The target was a DNA-binding Lrp family transcriptional regulator from Burkholderiales.

Target sequence: MLGFELEAFVQVSMRNDQENWHERFAEAVRDWPEVVGAFVVTGETHYLLRVLAHNLKHYSDFVLQRLYKAPGVMDIRSNIVLQTLKVDSGVPVALVTKSSSHGTAHNDR

Starting minibinder sequence: SLEEFFEELAELLIEMGDEAGKKPNDKLAVFAAKWPLQMLDQLVKHIDDEEVRIRAQIAAEYVREVVPKNPEIQKIAERILKKLQ

Folding the sequences together gives this model.
Amino acid sequence: MLGFELEAFVQVSMRNDQENWHERFAEAVRDWPEVVGAFVVTGETHYLLRVLAHNLKHYSDFVLQRLYKAPGVMDIRSNIVLQTLKVDSGVPVALVTKSSSHGTAHNDR
Amino acid sequence: SLEEFFEELAELLIEMGDEAGKKPNDKLAVFAAKWPLQMLDQLVKHIDDEEVRIRAQIAAEYVREVVPKNPEIQKIAERILKKLQ
Repeated sequence: MLGFELEAFVQVSMRNDQENWHERFAEAVRDWPEVVGAFVVTGETHYLLRVLAHNLKHYSDFVLQRLYKAPGVMDIRSNIVLQTLKVDSGVPVALVTKSSSHGTAHNDR
Repeated sequence: SLEEFFEELAELLIEMGDEAGKKPNDKLAVFAAKWPLQMLDQLVKHIDDEEVRIRAQIAAEYVREVVPKNPEIQKIAERILKKLQ
């Protein structure tokens, strides 16, 4: 058991007055173990982070001590995962497996 | 459980609200209260249990009371309370 009980997707807005804010932010994010995914996204915010935490206190500490203080961060909005409908499997196995299975296994030419 | 999560959230709100009330011009203290309040605002529509609703109401009322001069916090807290009516 991993002991993680809270998953959040965090929208991060950056100051827009210098290009180096993004480079410095990206460097900082790589060192944060709580962040298991980080993406540059379209829309009104600049980054989407996938964050895992043991509990709400751990998440609060991460936000206040790391994320809020990160270079260029202007605003942070948290979306807590209430229910996971589908787990992230990486490569779409069904697409790869279905193609392989159909091409190799079978009778039905 | 959801009940345990909201209990933690209510405790966090009371603690962070107190700090923001003591330091109303400190950006970190204000942010520390604002973000969990925004989280409650997002989640309030998922509260079905009466005890959890009461805890959420108490926490929102408390933050509204102890941080009276922050317009954004006031607006979020009032929105929560309206949803809980």

All structures and binding outcomes described here were computed predictions, not measurements.

The first variant changed the binder's K to R at position 34 and M to I at position 39, and the modelled interaction became stronger. Both positions lay in helix 2. K34 had made no steady contact, whereas R34 just reached the target's oppositely charged D75. M39 had rested against target L56 and I80; the branched I39 lay against S78 and I80, while binder W35 picked up L56. Either mutation could have supplied the gain, and both were carried into the working design.

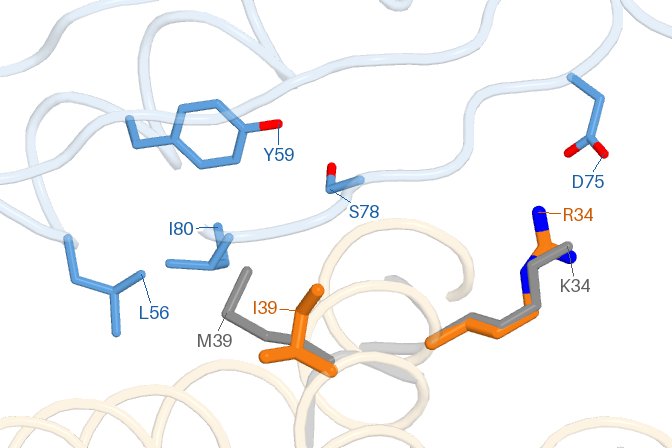
M to I at position 39 and K to R at position 34, with old side chains in gray, new ones in orange and target residues, including D75, S78 and I80, in blue. In every panel, a dashed line is a polar contact in that particular model; the description keeps to bonds found in a majority of the models.

Changing L to M at position 12, W to L at position 35 and I to M at position 39 left the modelled interaction about as strong as before. M12 kept the contacts with target L56 and S60. L35 exchanged the tryptophan's contacts with target L56 and Y59 for V63 and L64, while M39 covered the abandoned pair. The nonpolar side chains seemed to have shared out the same surface differently. The working design stayed as it was.

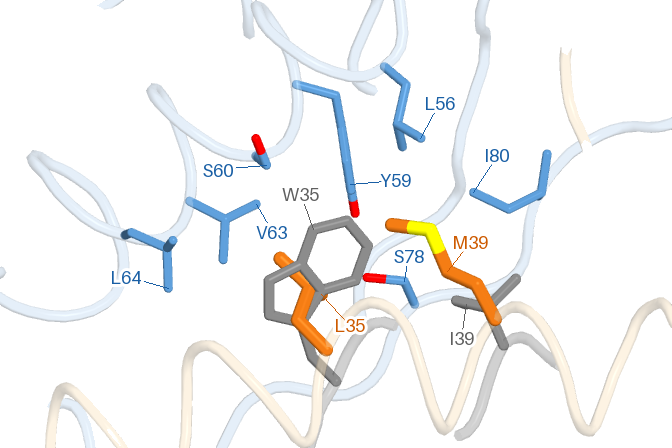
W to L at position 35 and I to M at position 39, with target L56, Y59, V63, L64 and I80.

With L to F at position 9 and K to Y at position 27, the modelled interaction grew weaker. Neither ring found a new partner: F9 still met target L56, and Y27 only grazed Y68. Binder W35 gained target V63 and a hydrogen bond to S78, but binder F5 and W35 lost target L56, and binder L28 lost target L64. The added bulk may have unsettled neighboring packing.

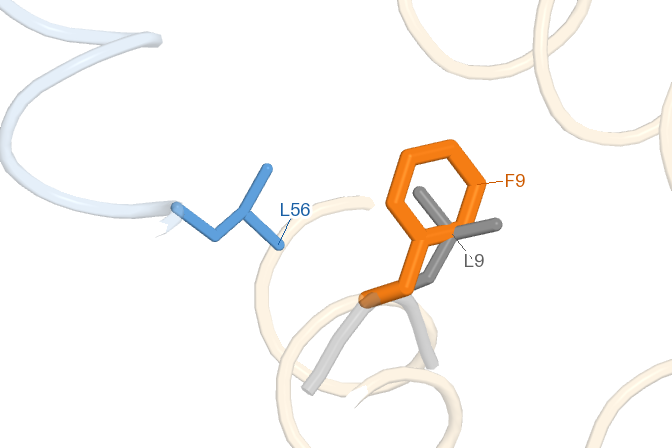
L to F at position 9, beside target L56.

A variant with E to F at position 8 and L to I at position 28 weakened the predicted interaction. F8 added target K57 to the existing L56 contact, while I28 kept Y68 but gave up L64. Binder L12 also came away from target L56 and S60. These losses apparently outweighed the gains, which again included a hydrogen bond from binder W35 to target S78.

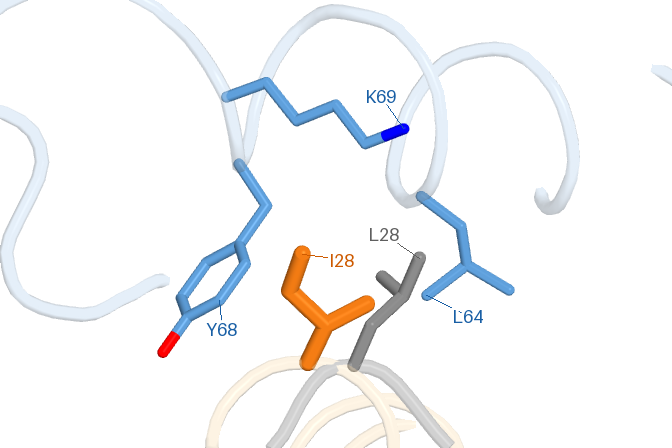
L to I at position 28, near target L64, Y68 and K69.

The mutations L to A at position 28, R to K at position 55 and A to I at position 77 together gave a weaker modelled interaction. Leucine had spanned target L64 and Y68, whereas the short alanine scarcely reached Y68, a plausible cause of the decline. Binder positions 55 and 77, in helices 3 and 4, had no lasting target contact before or after, though they could have affected the fold.

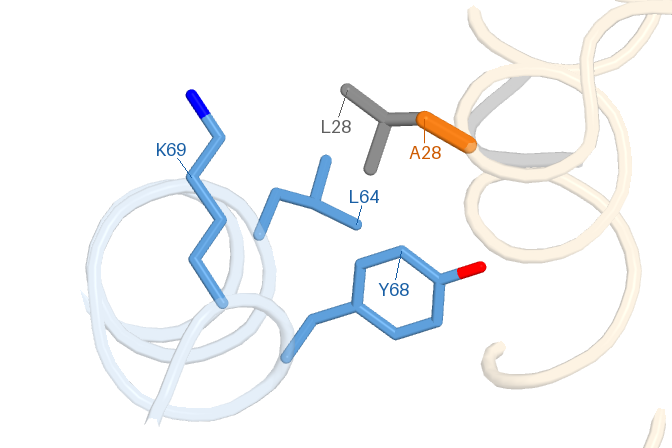
L to A at position 28, facing target L64, Y68 and K69.

When E to L at position 8, L to V at position 12 and R to P at position 34 were combined, the modelled interaction became far weaker. The original residues had touched target L56, S60 and, lightly, D75, but the variant could not be placed reliably on the target. Proline lacks the backbone NH needed for helical hydrogen bonding, so disruption of helix 2 was a reasonable, though unisolated, explanation.

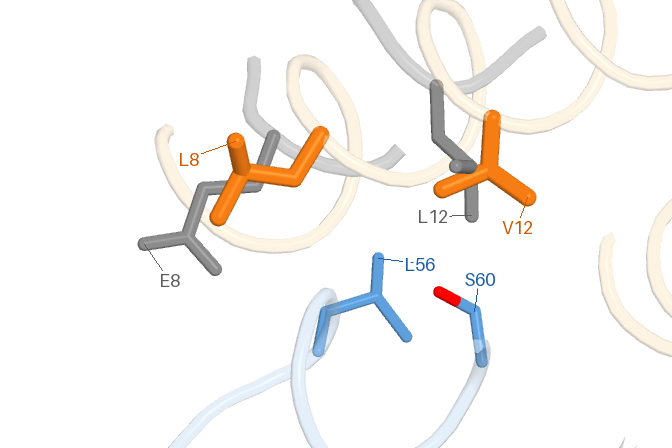
L to V at position 12 and E to L at position 8, with target L56 and S60.

Next came M to L at position 16 and A to E at position 32, which greatly weakened the predicted interaction. No dependable binding arrangement emerged. M16 had brushed target S60 and L64, and A32 had sat directly against L64. Glutamate there would have pressed a larger, charged group onto a nonpolar side chain, probably at a cost in both fit and lost hydration.

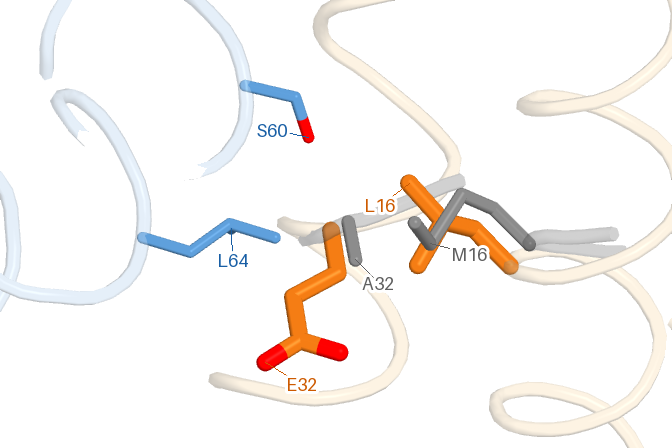
A to E at position 32 and M to L at position 16, near target S60 and L64.

Combining E to L at position 8, L to Y at position 12 and L to V at position 28 made the modelled interaction weaker. Y12 preserved the packing against target L56 and S60 and added a hydrogen bond to S60. However, L8 only skimmed target L56, and V28 had little hold on L64 and Y68. The new hydrogen bond seemed insufficient to pay for looser packing on either side.

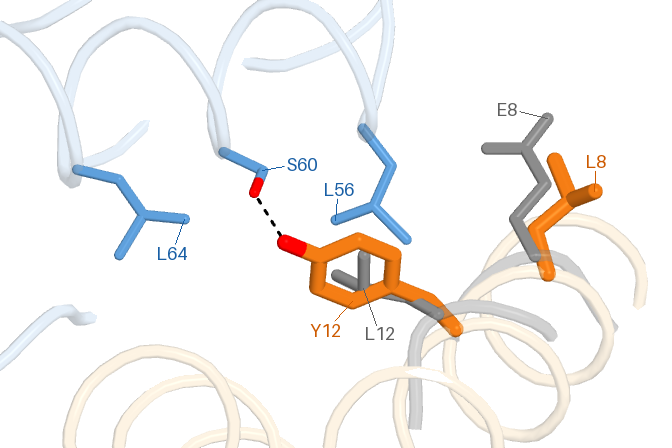
L to Y at position 12 and E to L at position 8, with target L56, S60 and L64.

For L to F at position 9, R to L at position 34 and L to Y at position 43, the modelled interaction was much weaker. F9 and Y43 kept their respective target partners, L56 and L82, while L34 lost the light touch on D75. Elsewhere, binder F5 and W35 left target L56, and binder Q42 lost its hydrogen bond to the backbone of target S78. New contacts, including a salt bridge from binder E15 to target K57, evidently did not compensate.

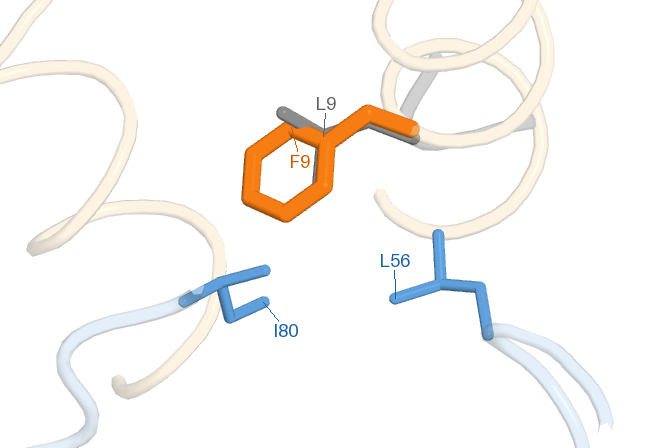
L to F at position 9, with target L56 and I80.

Mutating W to K at position 35 and I to Q at position 39 weakened the modelled interaction sharply and left the binder's placement uncertain. The old pair had covered target L56, Y59, S60, S78 and I80. Charged and polar replacements were probably poor partners for this largely nonpolar surface.

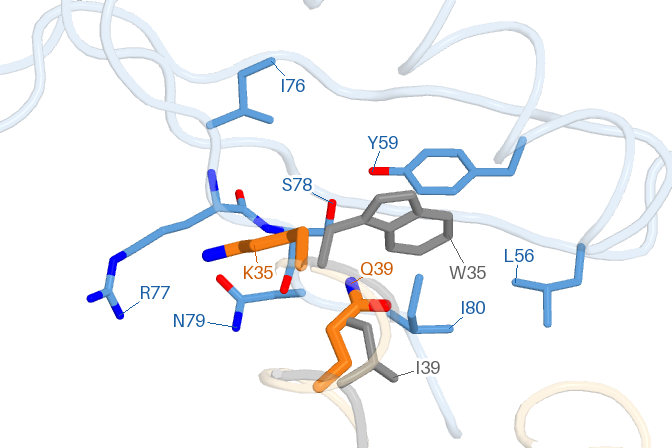
W to K at position 35 and I to Q at position 39, with the variant laid onto the earlier design's pose near target L56, Y59, S78 and I80.

With E to R at position 4, M to Q at position 16 and P to A at position 36, the modelled interaction became far stronger. In helix 1, E4 had lacked a steady partner, whereas R4 formed a salt bridge with target E5. Q16 kept only a glancing contact with target L64. Position 36 had no steady contact either way, but removing proline may have made helix 2 more regular.

Binder F5 gained target L6, and binder W35 gained target V63 and a hydrogen bond to S78, although W35 released target L56 and binder I39 released target I80. That hydrogen bond had also appeared in variants predicted to be weaker, so it was unlikely to explain the gain alone. No mutation could be credited separately, and all three entered the working design.

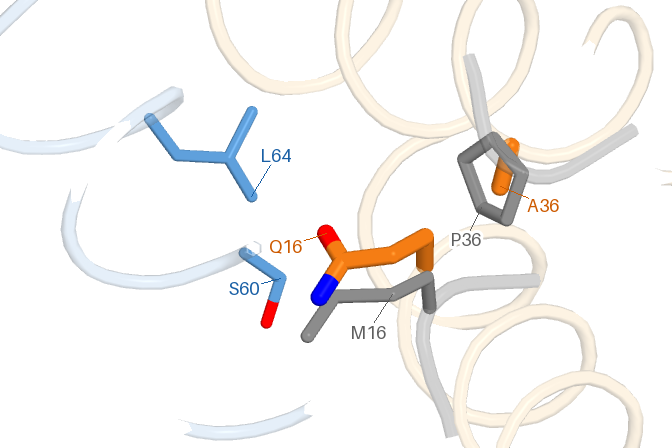
M to Q at position 16 and P to A at position 36, with target S60 and L64.

Against this new working design, L to I at position 12, L to V at position 28 and Q to A at position 38 produced a weaker modelled interaction. I12 lost target S60, V28 lost L64, and A38 gave up faint contacts with I76 and R77. Isoleucine and valine branch nearer the backbone than leucine, and here they may have lacked its reach.

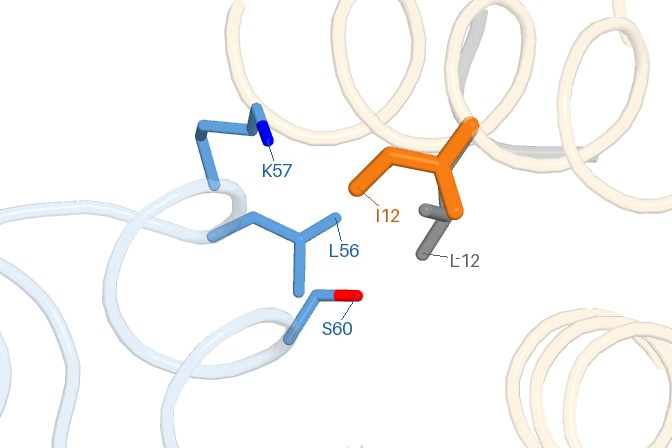
L to I at position 12, beside target L56, K57 and S60.

The variant carrying Q to R at position 16, K to L at position 27 and A to G at position 32 showed essentially no change in predicted strength. R16 settled against target L64 as G32, lacking alanine's methyl group, largely withdrew from it, so the effects may have cancelled. Position 27 remained at the fringe of target Y68. These mutations were not kept.

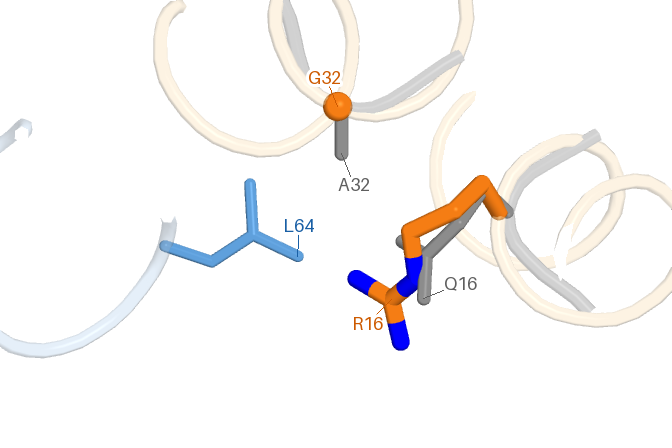
Q to R at position 16 and A to G at position 32, around target L64.

After K to L at position 27, L to I at position 28 and F to V at position 31, the modelled interaction was far weaker. The F31 ring had bridged target V63, L64, Y68 and I76, whereas valine reached only Y68. Positions 27 and 28 lost steady contact altogether, suggesting that this end of helix 2 had lost much of its anchorage.

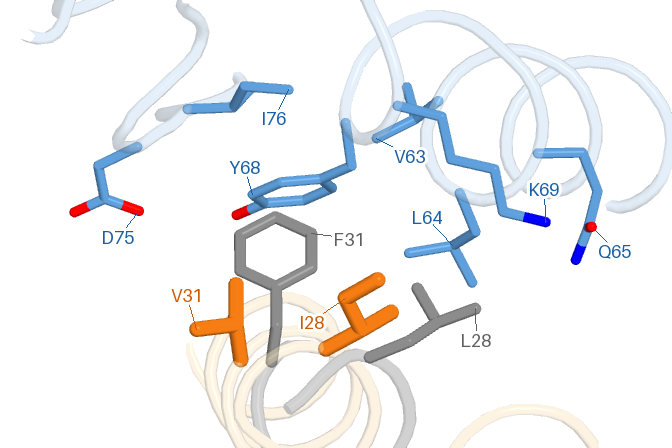
F to V at position 31 and L to I at position 28, with target V63, L64, Y68 and I76.

Introducing L to I at position 2, F to V at position 5 and F to H at position 31 greatly weakened the modelled interaction. Position 2 still grazed target L82. F5 had fitted against target L6, L56 and I80, but V5 merely brushed the latter two, and H31 retained only Y68. Histidine's smaller, more polar ring appeared to be a poor stand-in for phenylalanine, although the loss at position 5 could have mattered as much.

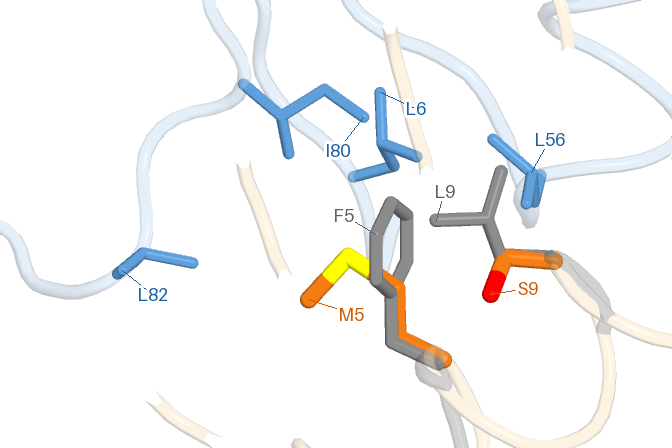
F to M at position 5 and L to S at position 9, with target L6, L56, I80 and L82.



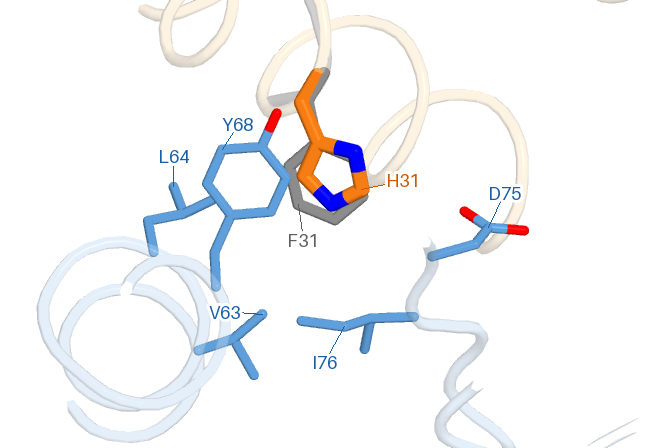
F to H at position 31, near target V63, L64, Y68 and I76.

The variant tried just before that one carried F to M at position 5, L to S at position 9 and R to H at position 34, and its modelled interaction was weaker than the working design's. M5 held target I80 but lost L6 and L56, and the small, polar S9 hardly reached L56. H34 lacked the salt bridge that R34 by then made with target D75. Both lost packing and lost charge pairing probably contributed.

Pairing F to L at position 31 with W to K at position 35 made the predicted interaction much weaker, with no reliable bound arrangement. The two rings had covered the target from Y59 to Y68 along its helix and reached I76 and S78 on a strand. Removing both, while introducing a charge, likely dismantled the center of the interface.

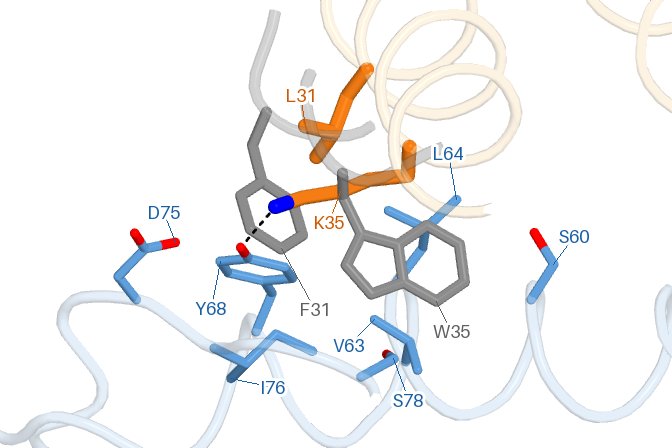
W to K at position 35 and F to L at position 31, with target S60, V63, Y68, I76 and S78.

With L to V at position 13, N to K at position 25 and K to N at position 69, the modelled interaction held roughly level. These binder positions, one in helix 1 and two in loops, made no steady target contact in either form. Binder E8 lost its packing against target L56 at little apparent cost. The working design was retained.

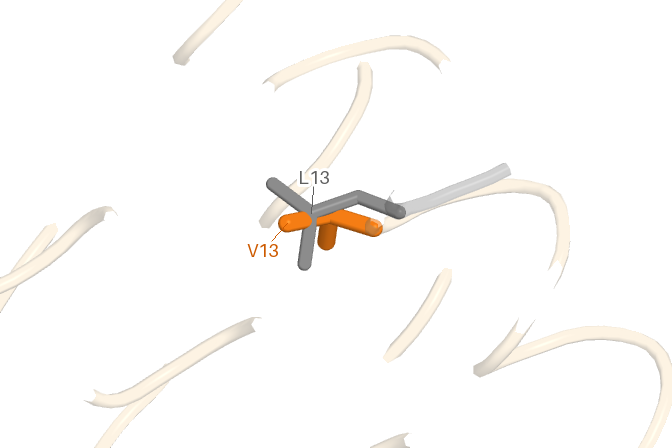
L to V at position 13, with no target residue close enough to be drawn.

Changing L to W at position 9 and W to I at position 35 left the modelled interaction far weaker, and the binder could not be positioned with confidence. Tryptophan may have crowded the site where L9 met target L56. Isoleucine could not reproduce W35's hydrogen bond to target S78 and probably covered less of Y59, S60 and V63.

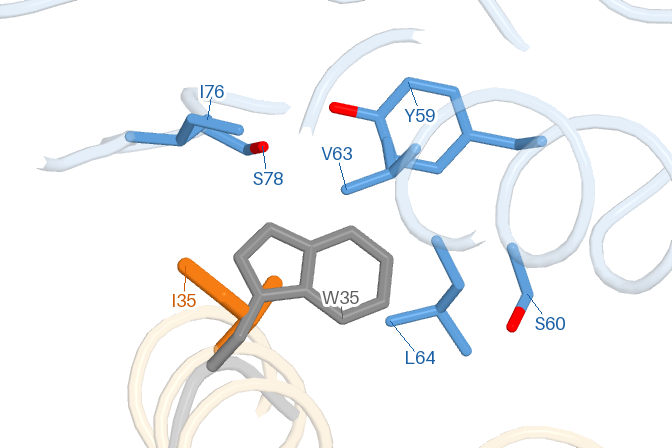
W to I at position 35, with target Y59, S60, V63 and S78.

The best design overall carried E to R at position 4, M to Q at position 16, K to R at position 34, P to A at position 36 and M to I at position 39. Its interface was confidently modelled, and its predicted interaction was far stronger than that of the starting design.

Final sequence: SLERFFEELAELLIEQGDEAGKKPNDKLAVFAARWALQILDQLVKHIDDEEVRIRAQIAAEYVREVVPKNPEIQKIAERILKKLQ

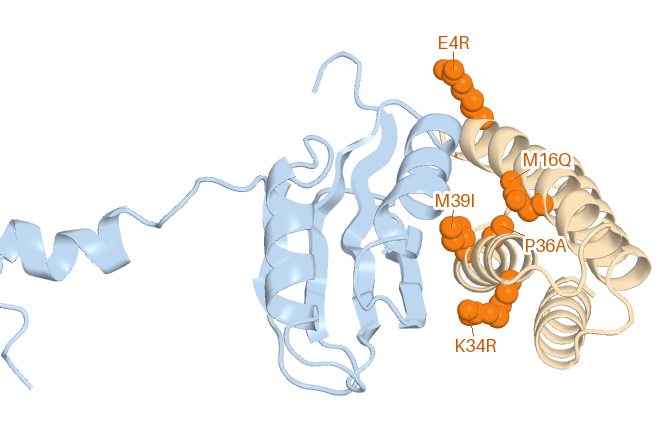
The whole final complex, with the target in pale blue, the binder in pale orange and side chains that differ from the start as orange spheres.

The predictions favored a broad nonpolar face centered on the binder's F31 and W35. Phenylalanine covered target V63, L64, Y68 and I76, while tryptophan covered Y59, S60 and V63 and hydrogen-bonded to S78. Leucine at position 35 was tolerated in one variant, alongside methionines at positions 12 and 39. Binder F5, L9 and L12 enclosed target L56, and binder L28 and the small A32 suited target L64. Farther along helix 2, I39 and Q42 engaged target S78, and L43 and H46 met target L82.

Around this face, the favored design placed arginines at positions 4 and 34 opposite target E5 and D75, with alanine replacing proline at position 36, though none of these mutations was tested alone. The predictions disfavored variants that put proline at position 34, charge at positions 32 or 35, large rings at position 9, smaller side chains at positions 5 or 31, or short or β-branched residues in place of the leucines at positions 12 and 28.